Side-chain replacements in an antibody against a phage head-tail connector

The starting design is an antibody Fv that sits against a largely helical, acidic face of a phage gp6-like head-tail connector protein from Bacillales. All structures and binding outcomes described here are computed, and none has been measured.

Target sequence: MNSDIITDELLEEFKDRMKISHSAEDESLKKLLFESYEELQDMCGEFSLETSVTGKGLVMERSRYVYNDATEFFEANFKTALMRLGFKNYLATRGISDGGEEV

Starting design: VH: EVQLVESGGGLVQPGGSLRLSCAASGYSISSKAMNWVRQAPGKGLEWVGRILTLFGPAQYSGKFKGRFTISADTSKNTAYLQMNSLRAEDTAVYYCARLGYSSSLYHNVWGQGTLVTVSS VL: DIQMTQSPSSLSASVGDRVTITCRSSQSLLFSSNLNYLEWYQQKPGKAPKLLIYKASNLQSGVPSRFSGSGSGTDFTLTISSLQPEDFATYYCFQRKSSPWTFGQGTKVEIK

Predicted structure:
């Protein structure tokens, strides 16, 4: 597993969102974040956690839903954001509009 | 168990059309990517394209643009490859594949392939 | 399009040999820091391809540890540390950095 993609900074941001103040789950949380990243690329196409603000946010939201055993609700609740990410990623593969960062 | 099964291959004359099906089981294709890859006899692998079922538009290798259409029917858990204006060079085994990014075996799954022969 | 060139096109080796296959891309496959969208597949005659290595160096679940991947940017290597009889196959590299996604031409490994 390539855990270097999930930075300590992203993990801490996620823990803050989750209100987790301990480090007992850090390795499993990194694994969860990485699995969310992989699943979102399967849903929405490829994106960089370094440059995609929307993609990073959705990685954390999916991870929050999975952590709280609510995975089945994530897709419906974030449908519009997921479709927007998919469209942006699709445009990047066509070349002309792939130079912009997400808002 | 995740499985993909292609069907619809066969013999077709040049200029003809054929629709391949990829029936998935053990998972829902909804909101997942589905890929088509082909291999001419004795030759290497060639990516044809994919559809992201959440988003809708398919992406294609430029070689197939305008002749091939990838679609999905999530209610039947099936993806399709519509091939038109077939040429002898389209003779190949056609695979559908889930080419996910996870280390899980469930996210990289190929069908056994279906043979398309374009011959007069 | 990103062209993928494998070397050698074929090789023969004995059981127990260390085998190295190289793959060169016409453009960098580095998508982000430490992330190269390069995969290695094994295909046996009459069978669908099987993923061995993803993101250049990560071993897929269920793949023997004698397989390893290395490299970054444009130059990548698949290594089989001790060739086994079941490793007779054709090996393909595959890039997923830029559409259209492309395979190398393949490397056929023959067991003596």

Numbering runs sequentially along each chain. Antibody residues are labelled heavy or light, and all others belong to the target. Initially, heavy Leu54 lies against Leu82 and Met83, while heavy Phe55 covers Gly86, Phe87 and Tyr90. Salt bridges join heavy Arg50 to Glu46, heavy Arg98 to Asp42, and light Lys55 to Glu38.

The first mutant changes heavy phenylalanine 55 to serine, removing that ring, and light serine 33, hydrogen-bonded to Glu50, to lysine. Predicted binding after these replacements is stronger, and both are kept. The new serine rests only on Gly86 and the lysine grazes Glu50, so the contacts do not explain the gain.

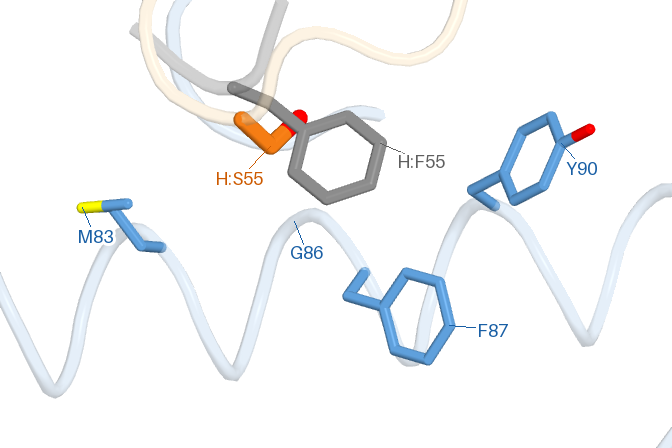
Heavy phenylalanine 55 (gray) to serine (orange), with target Met83, Gly86, Phe87 and Tyr90 in blue. Only one of the repeated predictions is pictured each time, with dashes for its possible hydrogen bonds; the text goes by what most predictions agree on, which may be fewer bonds.

Heavy tyrosine 101 lies against Glu38, Gln41 and Glu46, with hydrogen bonds to Glu46 and, through backbone, Asp42. Changing it to serine weakens predicted binding relative to the best design so far. Serine only brushes Glu38 and is probably too short to span this surface, so tyrosine stays.

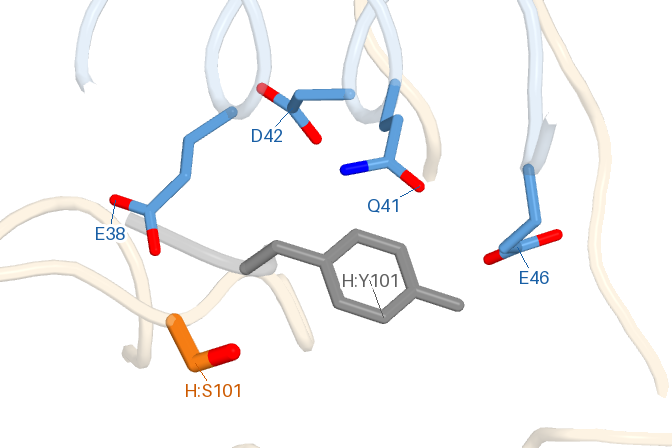
Heavy tyrosine 101 to serine, with target Glu38, Gln41, Asp42 and Glu46.

The next mutant changes heavy leucine 52, loosely touching Met43, Cys44 and Gly45, to glutamine, and heavy glycine 100, near Asp42, to tyrosine. With both in place, the antibody is expected to bind more loosely, and neither is kept. Glutamine hydrogen-bonds to the backbone of Gln41 and Asp42, and tyrosine meets Glu38 and Asp42. However, heavy Leu54 leaves Leu82 and Met83 for Met43, which may outweigh those additions.

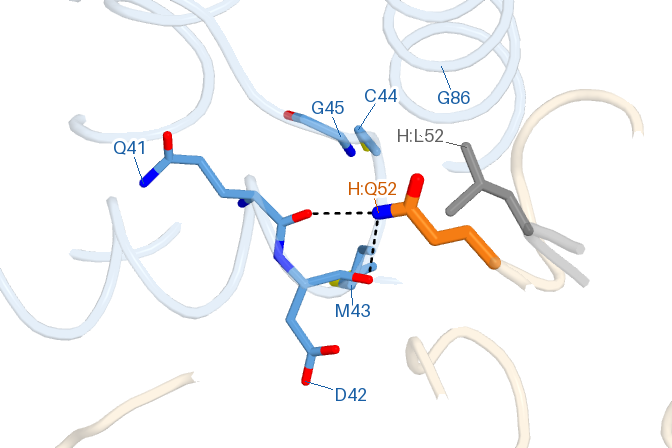
Heavy leucine 52 to glutamine, with target Gln41 through Gly45.

Heavy arginine 50, the salt-bridge partner of Glu46, is changed to histidine. Modelled binding afterwards is far weaker, and arginine stays. Histidine makes no stable target contact, presumably because it is shorter and mostly uncharged.

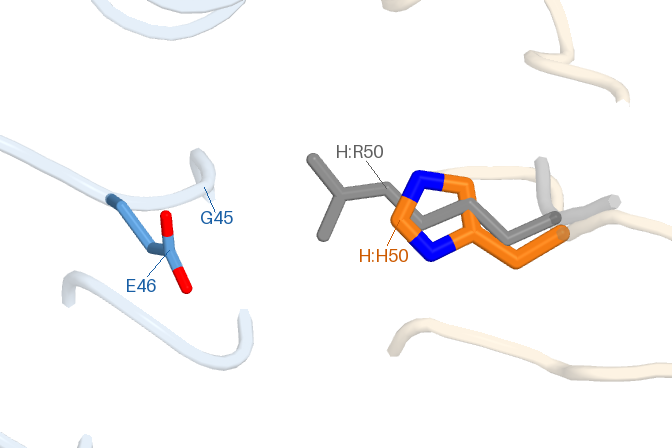
Heavy arginine 50 to histidine, with target Gly45 and Glu46.

Another mutant changes heavy proline 57, resting on Phe87 and Tyr90, to phenylalanine, and light serine 32, near Ser48 and Glu50, to glutamate, while repeating heavy tyrosine 101 to serine. The combination greatly weakens predicted binding and is discarded. In a shifted pose, phenylalanine keeps the proline's partners, serine hydrogen-bonds to Glu38, and glutamate bonds to Ser48 close to Glu50. Repulsion between the glutamates may compound the loss of tyrosine, which is unfavorable alone.

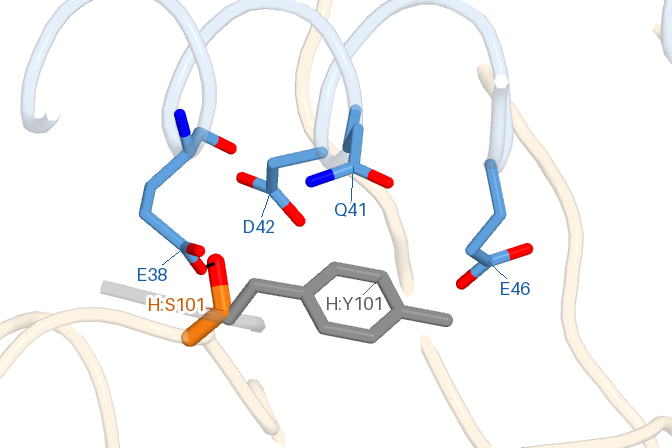
Heavy tyrosine 101 to serine in the combined mutant, with target Glu38, Gln41, Asp42 and Glu46.

Heavy serine 31, which touches Met43 and hydrogen-bonds to Glu75, is next changed to glycine. With it come heavy leucine 52 to isoleucine and light tyrosine 37, a partner of Gln41 and Glu46, to arginine. The resulting antibody is predicted to bind more loosely and is set aside. Isoleucine meets Met43 and arginine keeps the Gln41 hydrogen bond, but glycine loses the bond to Glu75, one possible cost among several.

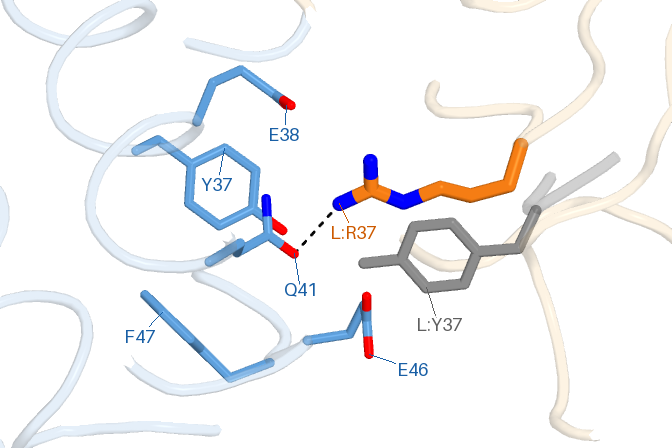
Light tyrosine 37 to arginine, with target Glu38, Gln41 and Glu46.

Heavy serine 102, in glancing contact with Glu38, Glu39 and Asp42, is changed to lysine. Computed binding after this replacement is weaker, so serine remains. Lysine lies against Glu38 and forms a salt bridge with Glu39, which perhaps fails to repay the cost of desolvating and ordering a long charged side chain.

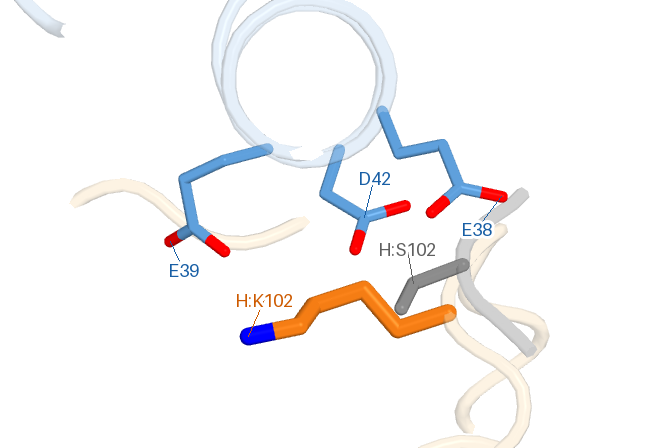
Heavy serine 102 to lysine, with target Glu38, Glu39 and Asp42.

Light asparagine 58, just reaching Asn2, is changed to serine, and light tryptophan 101, resting on Glu46, to arginine. The pair greatly weakens modelled binding and is dropped. Serine has no lasting contact, while arginine pairs with Glu46, the pose shifts, and heavy Lys32 loses its bridge to Glu39. The tryptophan may help support the junction between the antibody chains.

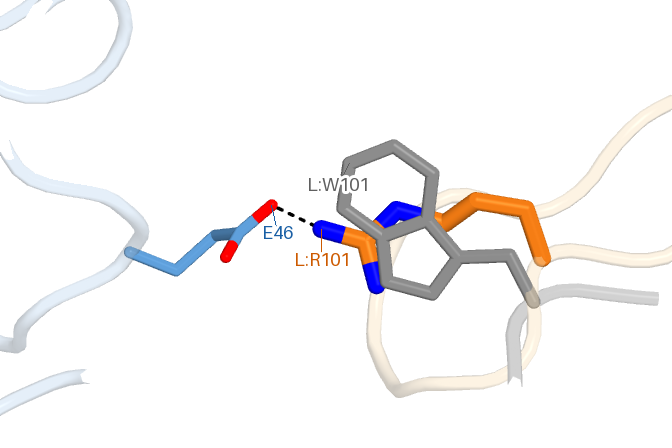
Light tryptophan 101 to arginine, with target Glu46.

Heavy leucine 52, still only skimming Met43, Cys44 and Gly45, is changed to phenylalanine. With this replacement, the antibody is predicted to bind more tightly and becomes the best design so far. The ring presses against all three residues, suggesting that it fills space leucine leaves open. Light Phe31 and light Ser32 also gain contact with Ile5.

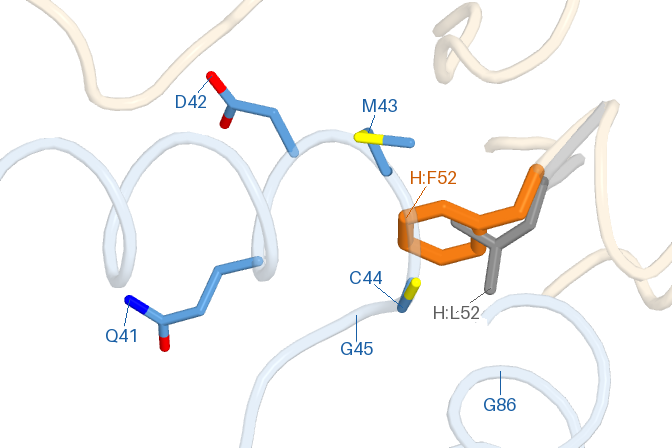
Heavy leucine 52 to phenylalanine, with target Met43, Cys44 and Gly45.

Light tyrosine 54, a framework residue without a consistent target partner, is changed to isoleucine. Predicted binding afterwards is about the same, and tyrosine is retained. Isoleucine also finds no partner, which probably explains the indifference.

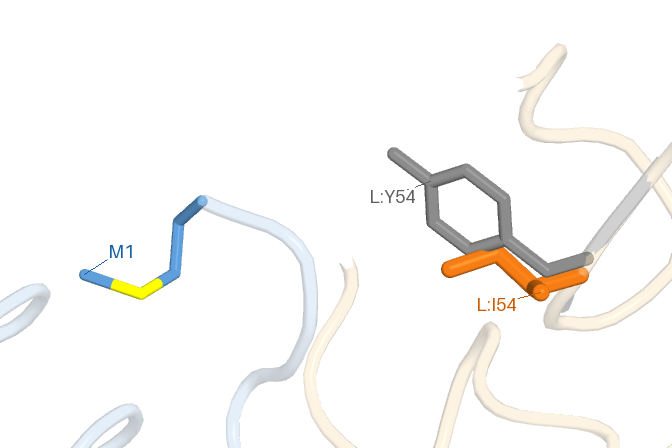
Light tyrosine 54 to isoleucine, with target Met1.

The next mutant changes heavy leucine 54, on Leu82 and Met83, to tyrosine; heavy glycine 100, near Asp42, to lysine; and light serine 32, on Ile5, to valine. These replacements greatly weaken computed binding and are not kept. The antibody cannot be placed reliably on the target, so no contacts are available to explain why.

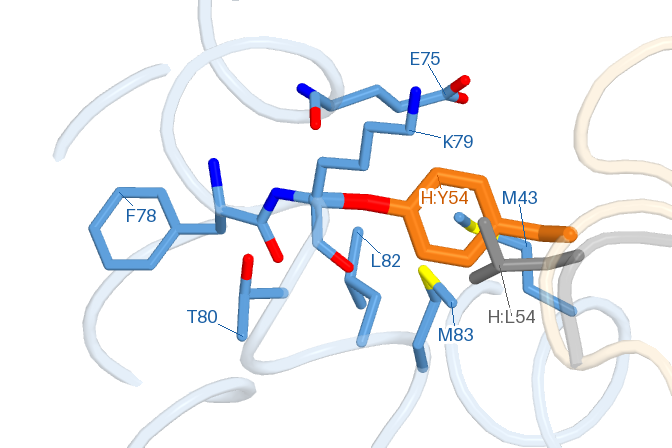
Heavy leucine 54 to tyrosine, with target Met43, Leu82 and Met83.

Heavy proline 57, now resting on Tyr90, is changed to leucine. With leucine in place, the antibody is expected to bind more tightly, and the replacement is carried forward. Leucine reaches both Phe87 and Tyr90, plausibly covering this aromatic patch better with its longer, flexible side chain.

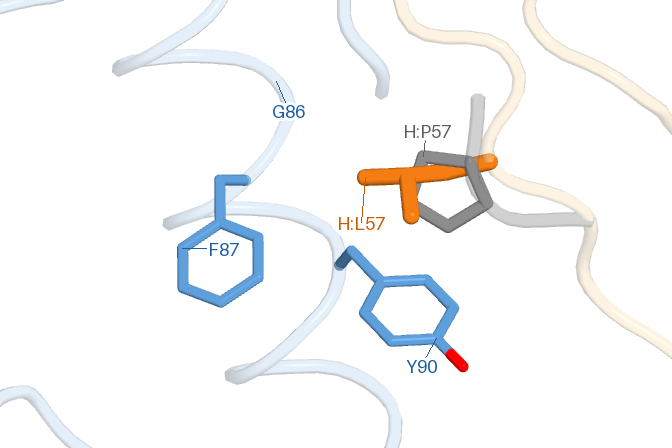
Heavy proline 57 to leucine, with target Gly86, Phe87 and Tyr90.

Heavy serine 55, grazing Met83, is changed back to phenylalanine, together with heavy histidine 107, grazing Glu39, to phenylalanine, and light serine 99, without a regular contact, to threonine. Predicted binding afterwards is stronger, and all three are kept. The pose shifts and heavy Phe55 covers Cys44, Gly86, Phe87 and Tyr90, whereas heavy Phe107 has no stable contact and light Thr99 only brushes Glu46. Heavy Lys32 gains bridges to Glu39 and Asp42 as heavy Tyr101 loses its bond to Glu46. The restored ring may suit its new neighbors, but its contribution is not isolated.

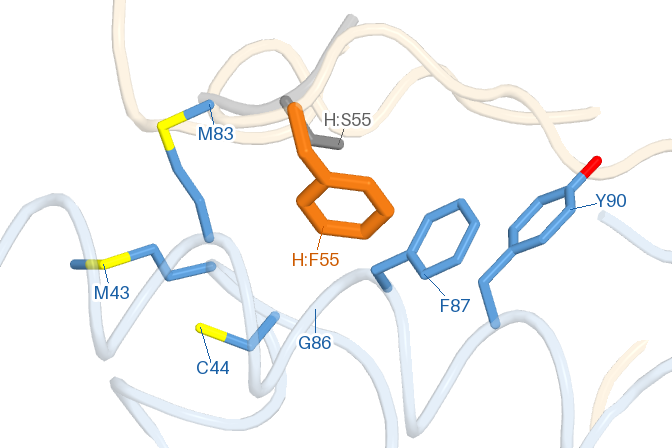
Heavy serine 55 to phenylalanine, with target Cys44, Gly86, Phe87 and Tyr90.

Heavy arginine 50, still paired with Glu46, is changed to tyrosine. This greatly weakens predicted binding and is rejected. The antibody shifts and tyrosine finds no lasting partner, suggesting that a neutral ring cannot stand in for the charge.

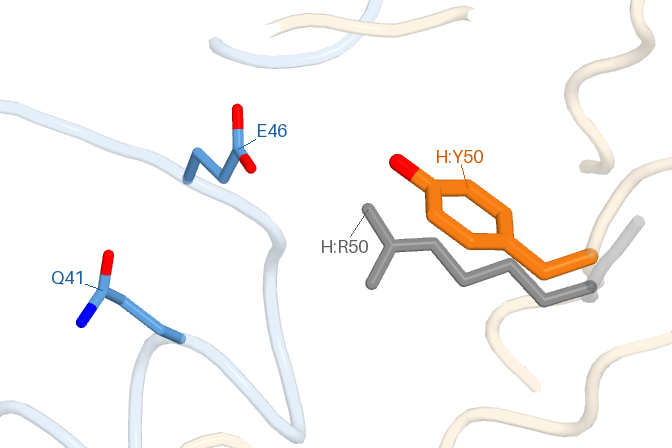
Heavy arginine 50 to tyrosine, with target Gln41 and Glu46.

Light lysine 33, now lying against Asp4 with a backbone hydrogen bond to it, is changed back to serine. The antibody is then predicted to bind about as before, and lysine stays. Serine keeps the backbone bond and adds another hydrogen bond to Asp4, so the positive charge appears dispensable.

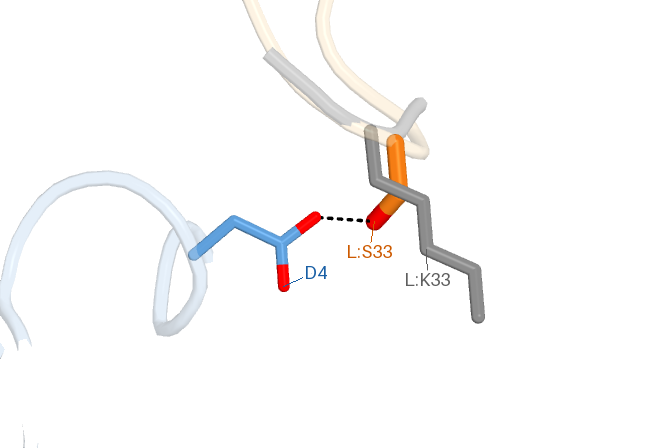
Light lysine 33 to serine, with target Asp4.

Heavy arginine 50, bridging to Glu46, is changed to isoleucine. Modelled binding after this replacement is far weaker, and arginine is retained. The pose shifts and isoleucine makes no stable contact, again pointing to the lost salt bridge.

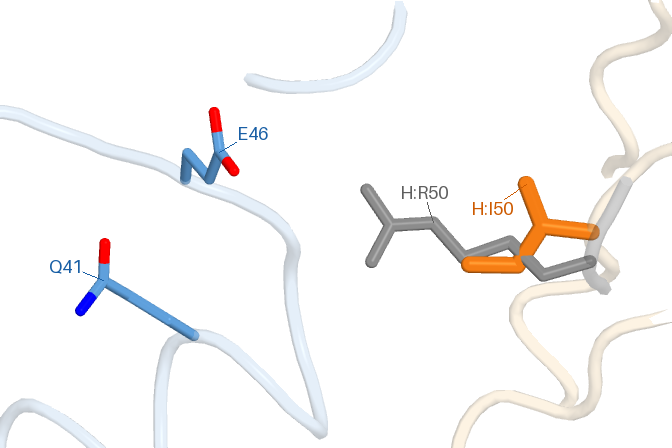
Heavy arginine 50 to isoleucine, with target Gln41 and Glu46.

The best design overall carries heavy Phe52, heavy Leu57, heavy Phe107, light Lys33 and light Thr99, with heavy Phe55 restored. It is predicted to bind far better than the start, through a confidently modelled interface.

Final design: VH: EVQLVESGGGLVQPGGSLRLSCAASGYSISSKAMNWVRQAPGKGLEWVGRIFTLFGLAQYSGKFKGRFTISADTSKNTAYLQMNSLRAEDTAVYYCARLGYSSSLYFNVWGQGTLVTVSS VL: DIQMTQSPSSLSASVGDRVTITCRSSQSLLFSKNLNYLEWYQQKPGKAPKLLIYKASNLQSGVPSRFSGSGSGTDFTLTISSLQPEDFATYYCFQRKSTPWTFGQGTKVEIK

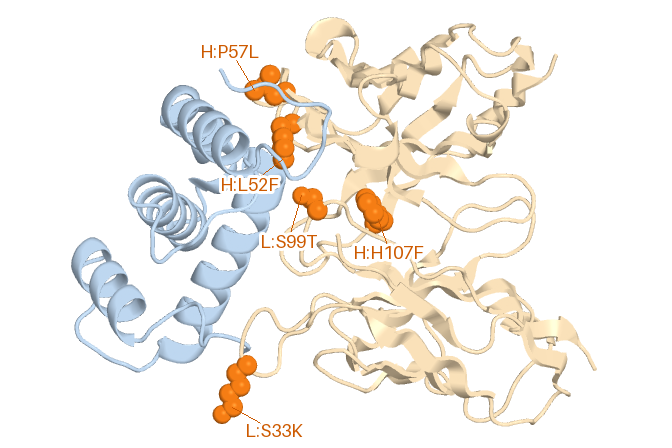
The final complex, with the target pale blue, the antibody pale orange and side chains that differ from the start as orange spheres.

The predictions favor a hydrophobic second heavy-chain binding loop: an aromatic ring at heavy 52 over Cys44 and Gly45, and leucine at heavy 57 against Phe87 and Tyr90. Heavy Leu54 on Met43, Leu82 and Met83 and heavy Phe55 around Gly86 complete this patch, although neither is tested alone. The clearest preference is for arginine at heavy 50, opposite Glu46. Tyrosine is favored over serine at heavy 101, while heavy Lys32 and light Lys55 meet the acidic helix bearing Glu38, Glu39 and Asp42.

The predictions argue against adding positive charge merely because the target is acidic, since the mutants with new salt bridges at heavy 102 and light 101 both fare worse, the latter alongside another replacement. More tentatively, they discourage an acidic side chain beside Glu50 and the loss of the hydrogen bond between heavy Ser31 and Glu75.